# Side-chain changes in a nanobody against a DUF6869 protein

The target is a DUF6869 domain-containing protein from Gammaproteobacteria, possibly one domain of a larger chain: MNALPELVSAYLIHYRSKDDALAWAYEAVDCAMHDLEHGVSLCLALIEAATNDAEIAYVASGPLEDLLTRVGCAAAEALEAPARRSSKVRLALSCVWLSPKASAYKKWYSLTQQYAYKNQGVGF

The starting binder is a nanobody (VHH) of 125 residues: EVQLVESGGGLVQPGGSLRLSCAASGVTTSSYLMGWFRQAPGKGREFVATHMTVGDFERTNYADSVKGRFTISRDNAGNSVYLQMNSLRAEDTAVYYCLFRILTSDPSIEEYEYWGQGTQVTVSS

Co-folded model of the target and the binder:
């Protein structure tokens, strides 16, 4: 717990500063993305600490995508309530790329569509 | 309101090339995802390629089946996206749909997703 704010800060500082010297933060975040509870908590903390939408997209494209790929459908299910409560979490989910073969794909895609307004075109 | 116009589809022989275009009008944001999905007869919609811009963050993604053959690009001055399709194969035959999705964490703006009408690509000898 006491290390979580420091890890979150270090991970986001790399993006803000474009500094390539923060391998320890990448490694710590990467290790957490194999565990449902710790991975979800860390991703939500990173998203909440982001100060702009580009930082949210950065978190989504790295650790959030890794969590969804590695832990799978259980991670997507755990993100449903946070996505309902947070536009930042909804943005993060919309910035993720998952293979259609990933176990989380259908649930993740459903979450990205749950709050979309009716669109024009093919009527999906 | 965003409107999308696709063009560039057609009939081409295996090994040939096509370039798809999608022009977005009514765009009021600089943070969005544009890209291409495709649907072959009797099959579900399949991701092809996307280009995402959120502030100064950019990312391009491709389906494994098209990597190395297809290239997504965008018009620097406009809100258009292109799909250069090289080394076309019979399995690339599909209706190709342009996607536009507004990307924002502004809680007063819900995410909006727009699809084009589709353009047919047929790869046949």
């Amino acid at each position: 717990m006491n290390a979580l704010p420091e890890l979150v800060s270090a991970y986001l500082i790399h993006y803000r500063s474009k500094d390539d010297a923060l391998a320890w933060a990448y490694e710590a975040v990467d290790c957490a993305m194999h565990d449902l509870e710790h991975g979800v908590s860390l991703c939500l903390a990173l998203i909440e600490a982001a100060t702009n939408d580009a930082e949210i997209a950065y978190v989504a494209s790295g650790p959030l995508e890794d969590l969804l790929t590695r832990v799978g459908c259980a991670a997507a299910e755990a993100l449903e309530a946070p996505a309902r409560r947070s536009s930042k979490v909804r943005l993060a989910l919309s910035c993720v790329w998952l293979s259609p073969k990933a176990s989380a794909y259908k649930k993740w895609y459903s979450l990205t569509q749950q709050y979309a307004y009716k669109n024009q075109g093919v009527g999906f | 309101e965003v409107q999308l116009v696709e063009s560039g589809g057609g009939l081409v022989q295996p090994g040939g090339s096509l370039r798809l275009s999608c022009a977005a009008s009514g765009v009021t944001t600089s943070s969005y995802l544009m890209g291409w999905f495709r649907q072959a007869p009797g099959k579900g919609r399949e991701f092809v390629a996307t280009h995402m811009t959120v502030g100064d963050f950019e990312r391009t993604n491709y389906a494994d089946s098209v990597k190395g053959r297809f290239t997504i690009s965008r018009d620097n001055a406009g809100n258009s996206v292109y799909l250069q399709m090289n080394s076309l194969r019979a399995e690339d035959t599909a209706v190709y749909y342009c996607l536009f999705r507004i990307l924002t964490s502004d809680p007063s703006i819900e995410e909006y997703e727009y699809w084009g009408q589709g353009t047919q690509v047929t790869v046949s000898s």

Residues are numbered sequentially along each chain, not by an antibody scheme. All structures and outcomes are computed, and none comes from an experiment.

The site is a helical surface with adjoining loops. In the starting design, the binder's CDR2 lies against target residues from Asp53 to Glu65 and reaches Tyr15 and Cys95. CDR3 meets target Asp53, the helical stretch from Ser87 to Cys95, and Tyr117, while framework residues cover target Trp97 and Phe124.

## 1. Candidate T104V

For the binder carrying T104V, predicted association with the target is disfavored relative to the starting design. Thr104 in CDR3 only grazes target Asp53 and Leu91. With a methyl in place of its hydroxyl, the binder shifts and the backbone of Val104 hydrogen-bonds to target Tyr117. Binder Asp56 loses its bond to target Tyr15, and binder Ser105 its backbone bond to Asp53, losses that may outweigh the gain. The starting design is kept.

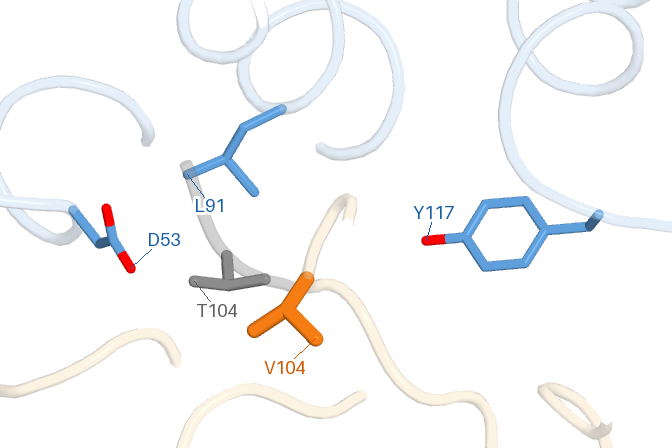
T104V near target Asp53, Leu91 and Tyr117, with the old side chain gray, the new one orange and target residues blue. Each close-up shows one of several predicted models, with close polar atoms joined by dashes; the text counts only contacts that most of the models share.

## 2. Candidate F57P/S105T

The F57P/S105T variant is predicted to bind far more weakly than the starting design, and cannot be placed reliably on the target. Phe57 in CDR2 had covered target Ala54, Ala57, Tyr58 and Ser61, while Ser105 in CDR3 had hydrogen-bonded to Asp53 and Ser87. Proline removes the aromatic surface and threonine adds a branch in a snug position, so either could be responsible. Neither is kept.

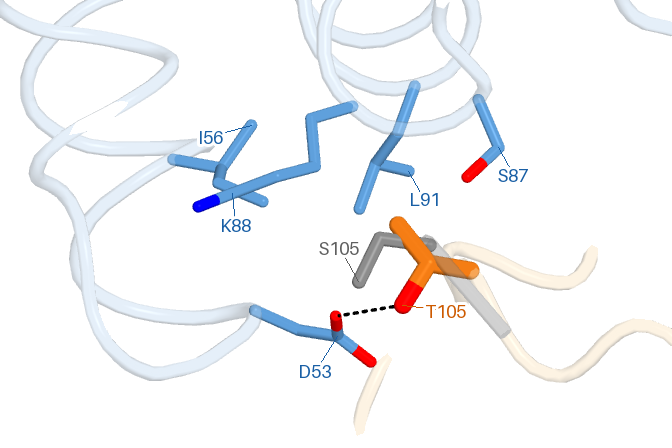
S105T with target Asp53, Ile56, Ser87, Lys88 and Leu91.

## 3. Candidate V54I/L103I/S105N

With V54I/L103I/S105N, affinity is expected to fall sharply, and the candidate is set aside. In a shifted pose, Ile54 in CDR2 keeps valine's contacts with target Asp53 and Ala57 and adds Cys95. In CDR3, however, Ile103 only brushes target Leu91 and Cys95, where leucine sat firmly, and Asn105 rests on Ser87 without serine's hydrogen bonds. A loosened CDR3 is a plausible cause, although the changes cannot be separated.

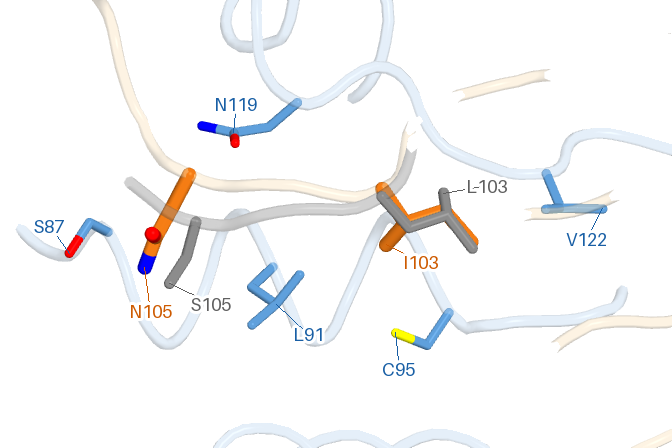
S105N and L103I with target Ser87, Leu91, Cys95, Asn119 and Val122, the old binder laid onto the new pose.

## 4. Candidate V54Y

For the binder carrying V54Y, predicted association is strongly disfavored relative to the starting design, and no dependable pose emerges. Val54 fits against target Asp53 and Ala57. A tyrosine ring probably needs more room than this close approach to the helix allows, and valine stays.

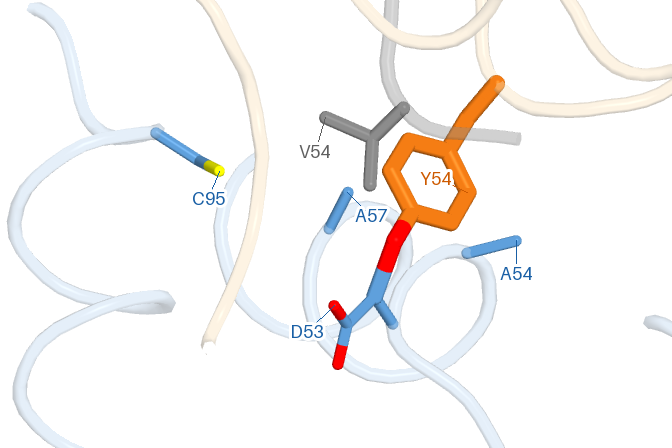
V54Y with target Asp53, Ala54, Ala57 and Cys95.

## 5. Candidate T104S/Y112I/E113Q

The T104S/Y112I/E113Q variant is predicted to bind more strongly than the starting design. All of these changes lie in CDR3. Ser104 remains as peripheral as threonine, and Ile112 gives up tyrosine's packing against target Tyr117 for light contact with Ala116 and Lys118. Binder Gln113 retains a hydrogen bond to the target's own Gln113 and adds backbone pairing with target Lys118, while binder Glu111 gains a salt bridge to target Arg90. These polar links may explain the gain, though no single change can be credited. This becomes the best design so far.

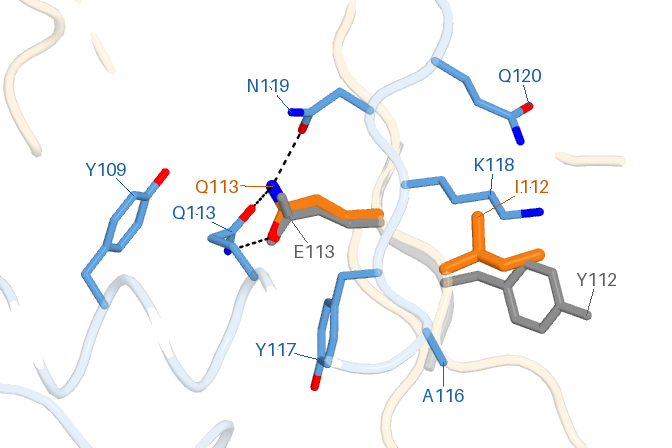
E113Q and Y112I with target Tyr109, Gln113 and Ala116 through Gln120.

## 6. Candidate L103F

With L103F, affinity is expected to drop steeply, so leucine is retained. Phe103 keeps leucine's contact with target Leu91 and adds Ser94, but the binder moves. Its Arg59 loses a hydrogen bond to target Ser61, its Tyr97 leaves Phe124, and its Glu111 parts from Arg90. The ring seems to fit only by displacing the rest of the interface.

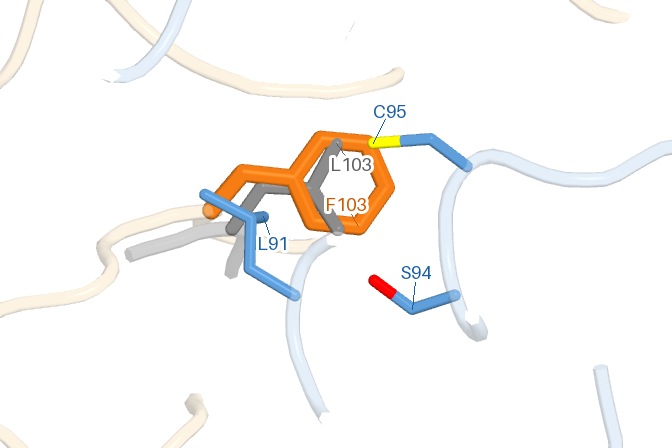
L103F with target Leu91, Ser94 and Cys95.

## 7. Candidate S108L/E111Q

For the binder carrying S108L/E111Q, predicted association is favored over the best design so far. CDR3 position 108 has no lasting target contact as serine or leucine. At 111, glutamate's salt bridge to target Arg90 and backbone pairing with Tyr117 give way to a glutamine hydrogen bond to Ser94, and binder Glu110 settles against Tyr117. A neutral amide may be easier to bury here than a charge, but an indirect effect of Leu108 cannot be excluded. Both changes are carried forward.

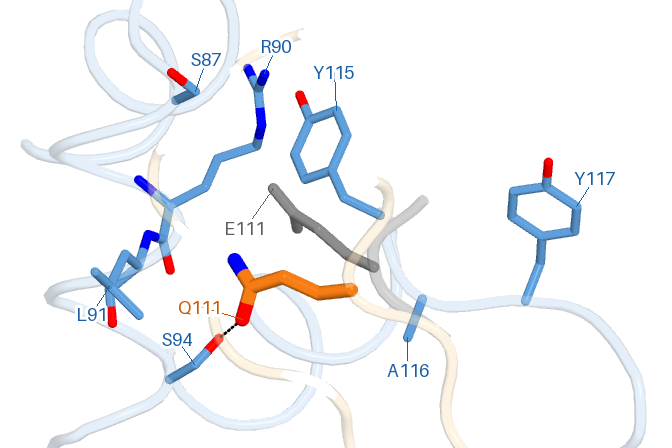
E111Q with target Ser87, Arg90, Leu91, Ser94 and Tyr115 through Tyr117.

## 8. Candidate S104V

The S104V variant is predicted to bind much more weakly than the best design so far. Neither side chain makes more than glancing contact, yet the pose shifts: binder Arg45 and Tyr97 leave target Phe124, and binder Arg101 loses its bond to Ser94. Valine has now replaced both threonine and serine unfavorably, which suggests that a hydroxyl helps shape the loop, though the contacts do not show how. Serine stays.

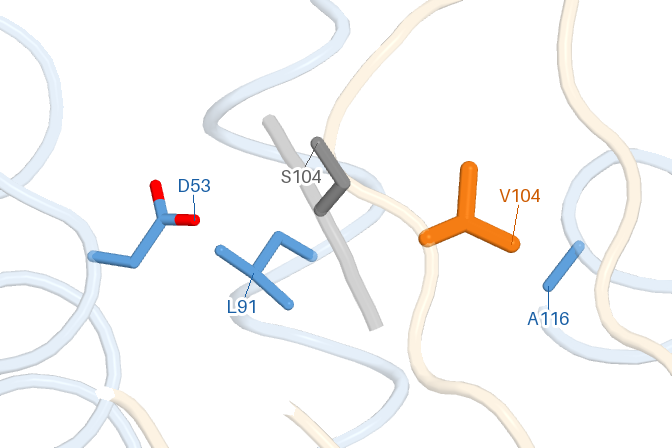
S104V with target Asp53, Leu91 and Ala116.

## 9. Candidate S31R/Q111E

With S31R/Q111E, affinity is expected to decrease greatly, and both changes are dropped. Arg31 in CDR1 forms a salt bridge with target Asp53, where serine had no steady contact. The restored Glu111 loses glutamine's bond to target Ser94 and only skims Tyr117, and the binder shifts, losing contacts with Phe124. Arginine may intrude on an aspartate that binder Ser105 already uses, or the returning charge may be at fault.

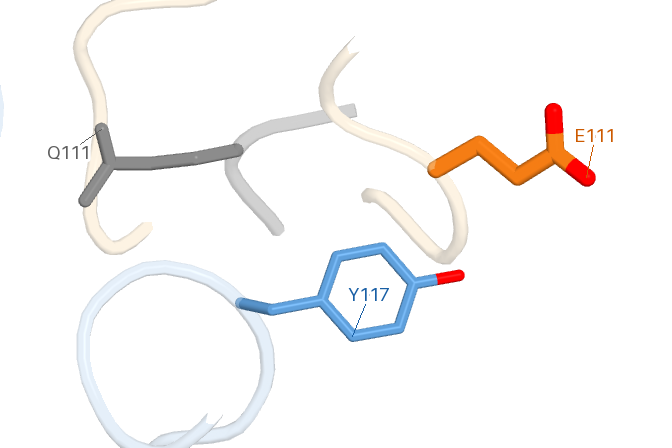
Q111E with target Tyr117, the old binder laid onto the new pose.

## 10. Candidate S105M/Y114I

For the binder carrying S105M/Y114I, predicted association is disfavored relative to the best design so far. Met105 spreads across target Asn52, Asp53, Ile56, Lys88 and Leu91 and keeps the backbone bond to Asp53, but loses the bond to Ser87 and serine's side-chain bond to Asp53. CDR3 position 114 touches the target only lightly with either residue. Broader packing may be a poor substitute for serine's polar fit, although Ile114 could also contribute. Neither is adopted.

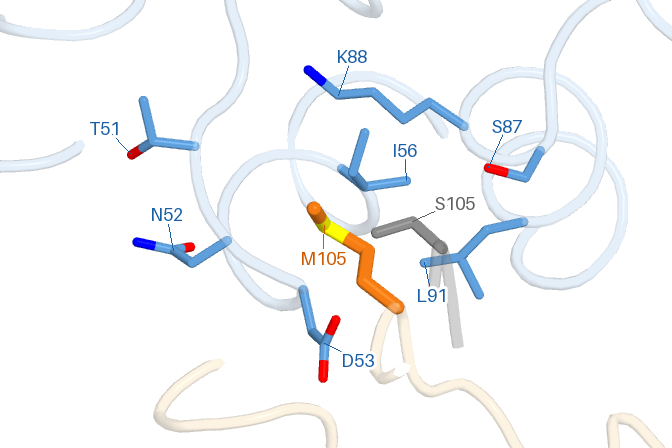
S105M with target Thr51, Asn52, Asp53, Ile56, Ser87, Lys88 and Leu91.

## 11. Candidate V54E/S105N/E110F

The V54E/S105N/E110F variant is predicted to bind far more weakly than the best design so far, and its placement is uncertain. Glu54 would bring a negative charge beside target Asp53, Asn105 enlarges a closely fitted serine, and Phe110 removes glutamate's hydrogen bond to target Tyr117. Repulsion and crowding are both plausible, but there are no reliable new contacts to decide between them. The candidate is discarded.

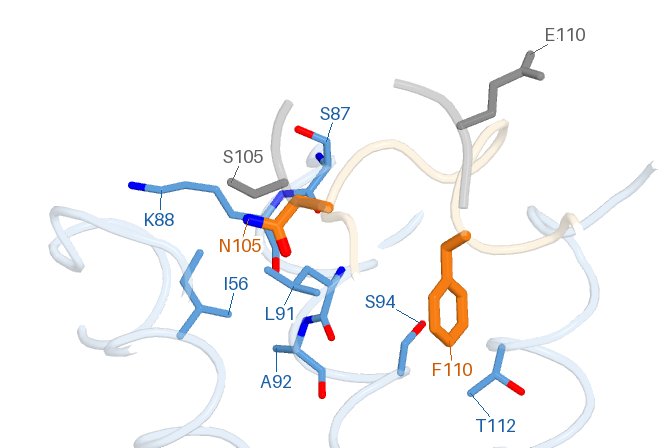
S105N and E110F with target Ile56, Ser87, Lys88, Leu91, Ala92, Ser94 and Thr112, the variant laid onto the earlier design's pose.

## 12. Candidate V54L/S104T/P107T

With V54L/S104T/P107T, affinity is expected to fall a long way, and none of the changes is retained. Each adds contact: Leu54 extends to target Leu91, the Thr104 backbone bonds to Ser94, and Thr107 in CDR3 lies against Arg90 and Tyr115, where proline merely grazed Ser87. Yet the binder shifts, and framework Arg45 and Tyr97 leave target Phe124 while Asn61 leaves Trp97. Extra bulk at 54 or a loop freed from proline could account for the movement.

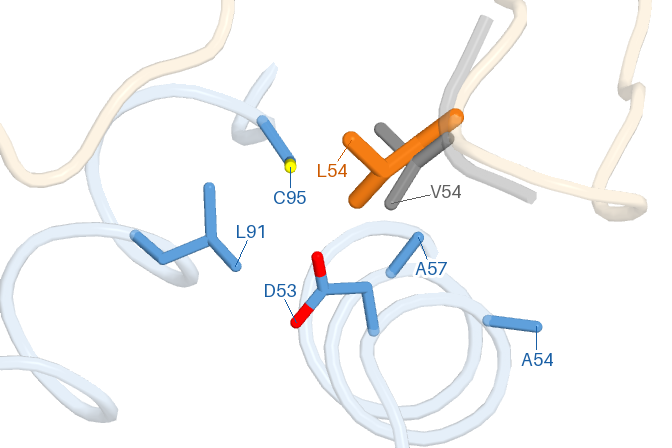
V54L with target Asp53, Ala54, Ala57, Leu91 and Cys95.

## 13. Candidate E110P

For the binder carrying E110P, predicted association is favored over the best design so far. Glu110 had hydrogen-bonded to and rested against target Tyr117, whereas proline makes no persistent contact. Binder Arg101 now bonds to Tyr117 and the backbone of Ser94, giving up the Ser94 side chain and Thr112 backbone. Binder Val54 gains target Ala54, while binder Tyr97 leaves Phe124. Proline may help indirectly, by restricting CDR3 to a suitable shape, and it is carried forward.

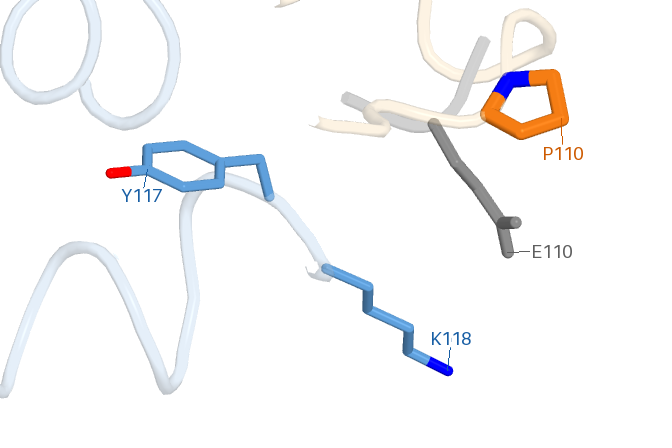
E110P with target Tyr117 and Lys118.

## 14. Candidate R59P

The R59P variant is predicted to bind much more weakly than the best design so far. Arg59 in CDR2 hydrogen-bonds to target Ser61 and forms a salt bridge with Glu65. Proline can do neither and scarcely reaches Ser61; it may also distort the binder's backbone. New contacts from binder Phe37 and Thr50 to target Trp97 apparently do not compensate, and arginine stays.

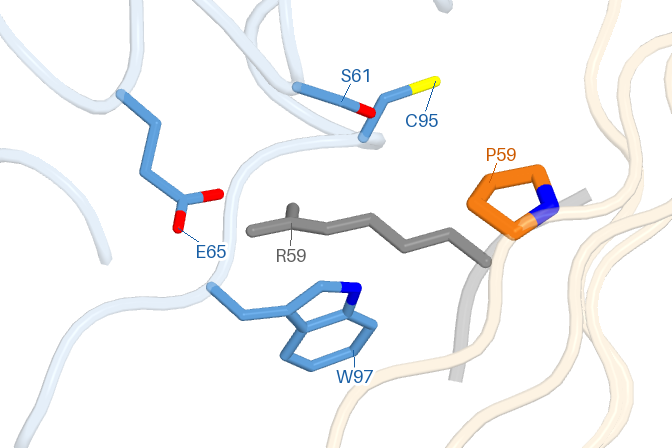
R59P with target Ser61, Glu65, Cys95 and Trp97.

## 15. Candidate R101Y

With R101Y, affinity is expected to decrease, so arginine is kept. Tyr101 in CDR3 bonds to target Ser94 and lies against Ala116, but lacks arginine's bonds to the Ser94 backbone and Tyr117. Neighboring CDR3 residues rearrange around Tyr117, and binder Leu103 loses its packing with target Leu91. A long, flexible hydrogen-bond donor appears to bridge this region better than a rigid ring.

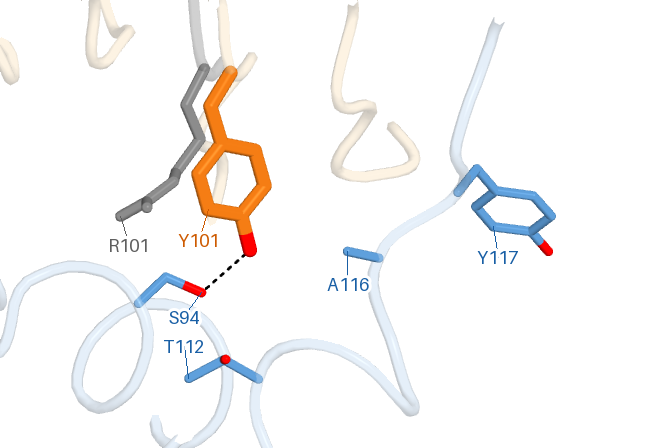
R101Y with target Ser94, Thr112, Ala116 and Tyr117.

## 16. Candidate V54M/F57L/Q113L

For the binder carrying V54M/F57L/Q113L, predicted association is strongly disfavored relative to the best design so far. Met54 adds target Leu91 to valine's contacts, but Leu57 retains only Ala57 from the broad patch that phenylalanine covered. Leu113 loses glutamine's side-chain bond to target Asn119, and its backbone pairs with Tyr117 and Asn119 instead of Lys118 and Gln120. Both the smaller CDR2 footprint and the altered pairing may contribute, and the changes are rejected.

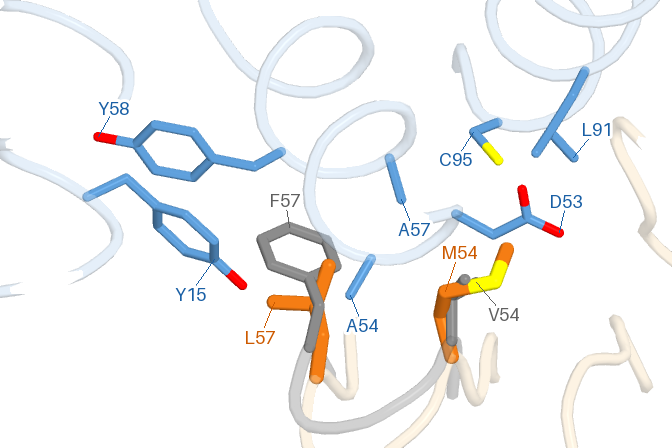
V54M and F57L with target Tyr15, Asp53, Ala54, Ala57, Tyr58, Leu91 and Cys95.

## The final design and what the target favors

The best design overall is candidate 13, which carries T104S/S108L/E110P/E111Q/Y112I/E113Q, all in CDR3. It is predicted to bind far better than the starting design, with a confidently modelled interface.

Its sequence is: EVQLVESGGGLVQPGGSLRLSCAASGVTTSSYLMGWFRQAPGKGREFVATHMTVGDFERTNYADSVKGRFTISRDNAGNSVYLQMNSLRAEDTAVYYCLFRILSSDPLIPQIQYWGQGTQVTVSS

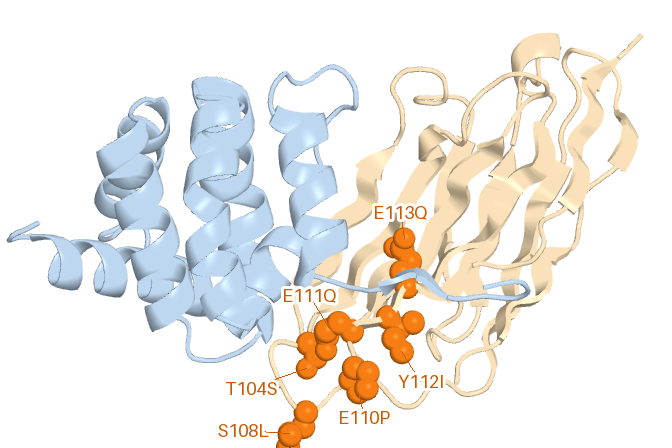
The final complex, with the target pale blue, the binder pale orange and side chains that differ from the start as orange spheres.

In CDR2, the predictions favor a compact valine at 54 against target Asp53, Ala54 and Ala57, a broad aromatic ring at 57 spanning Tyr15 and the helix through Ser61, and arginine at 59 for Ser61 and Glu65. Binder Met52 against Cys95, Asp56 bonded to Tyr15, and framework Phe47 and Asn61 against Trp97 also carry the interface, though none was varied.

In CDR3, they favor arginine at 101 to link target Ser94 and Tyr117, leucine at 103 against Leu91, Ser94 and Cys95, a small hydroxyl-bearing residue at 104, serine at 105 for Asp53 and Ser87, and proline at 110. Binder Gln111, Gln113 and framework Trp115 pair their backbones with the target strand from Lys118 to Gln120. Neutral amides appear to suit 111 and 113, although these, like the preferences at 57 and 105, were tested only alongside other changes.

The predictions argue against tyrosine at 54, phenylalanine at 103, valine at 104 and replacing either arginine with the residues tried. Every candidate that enlarged 54 or 105 fared worse, and added local contact was a poor guide whenever it came with a shift of the whole binder.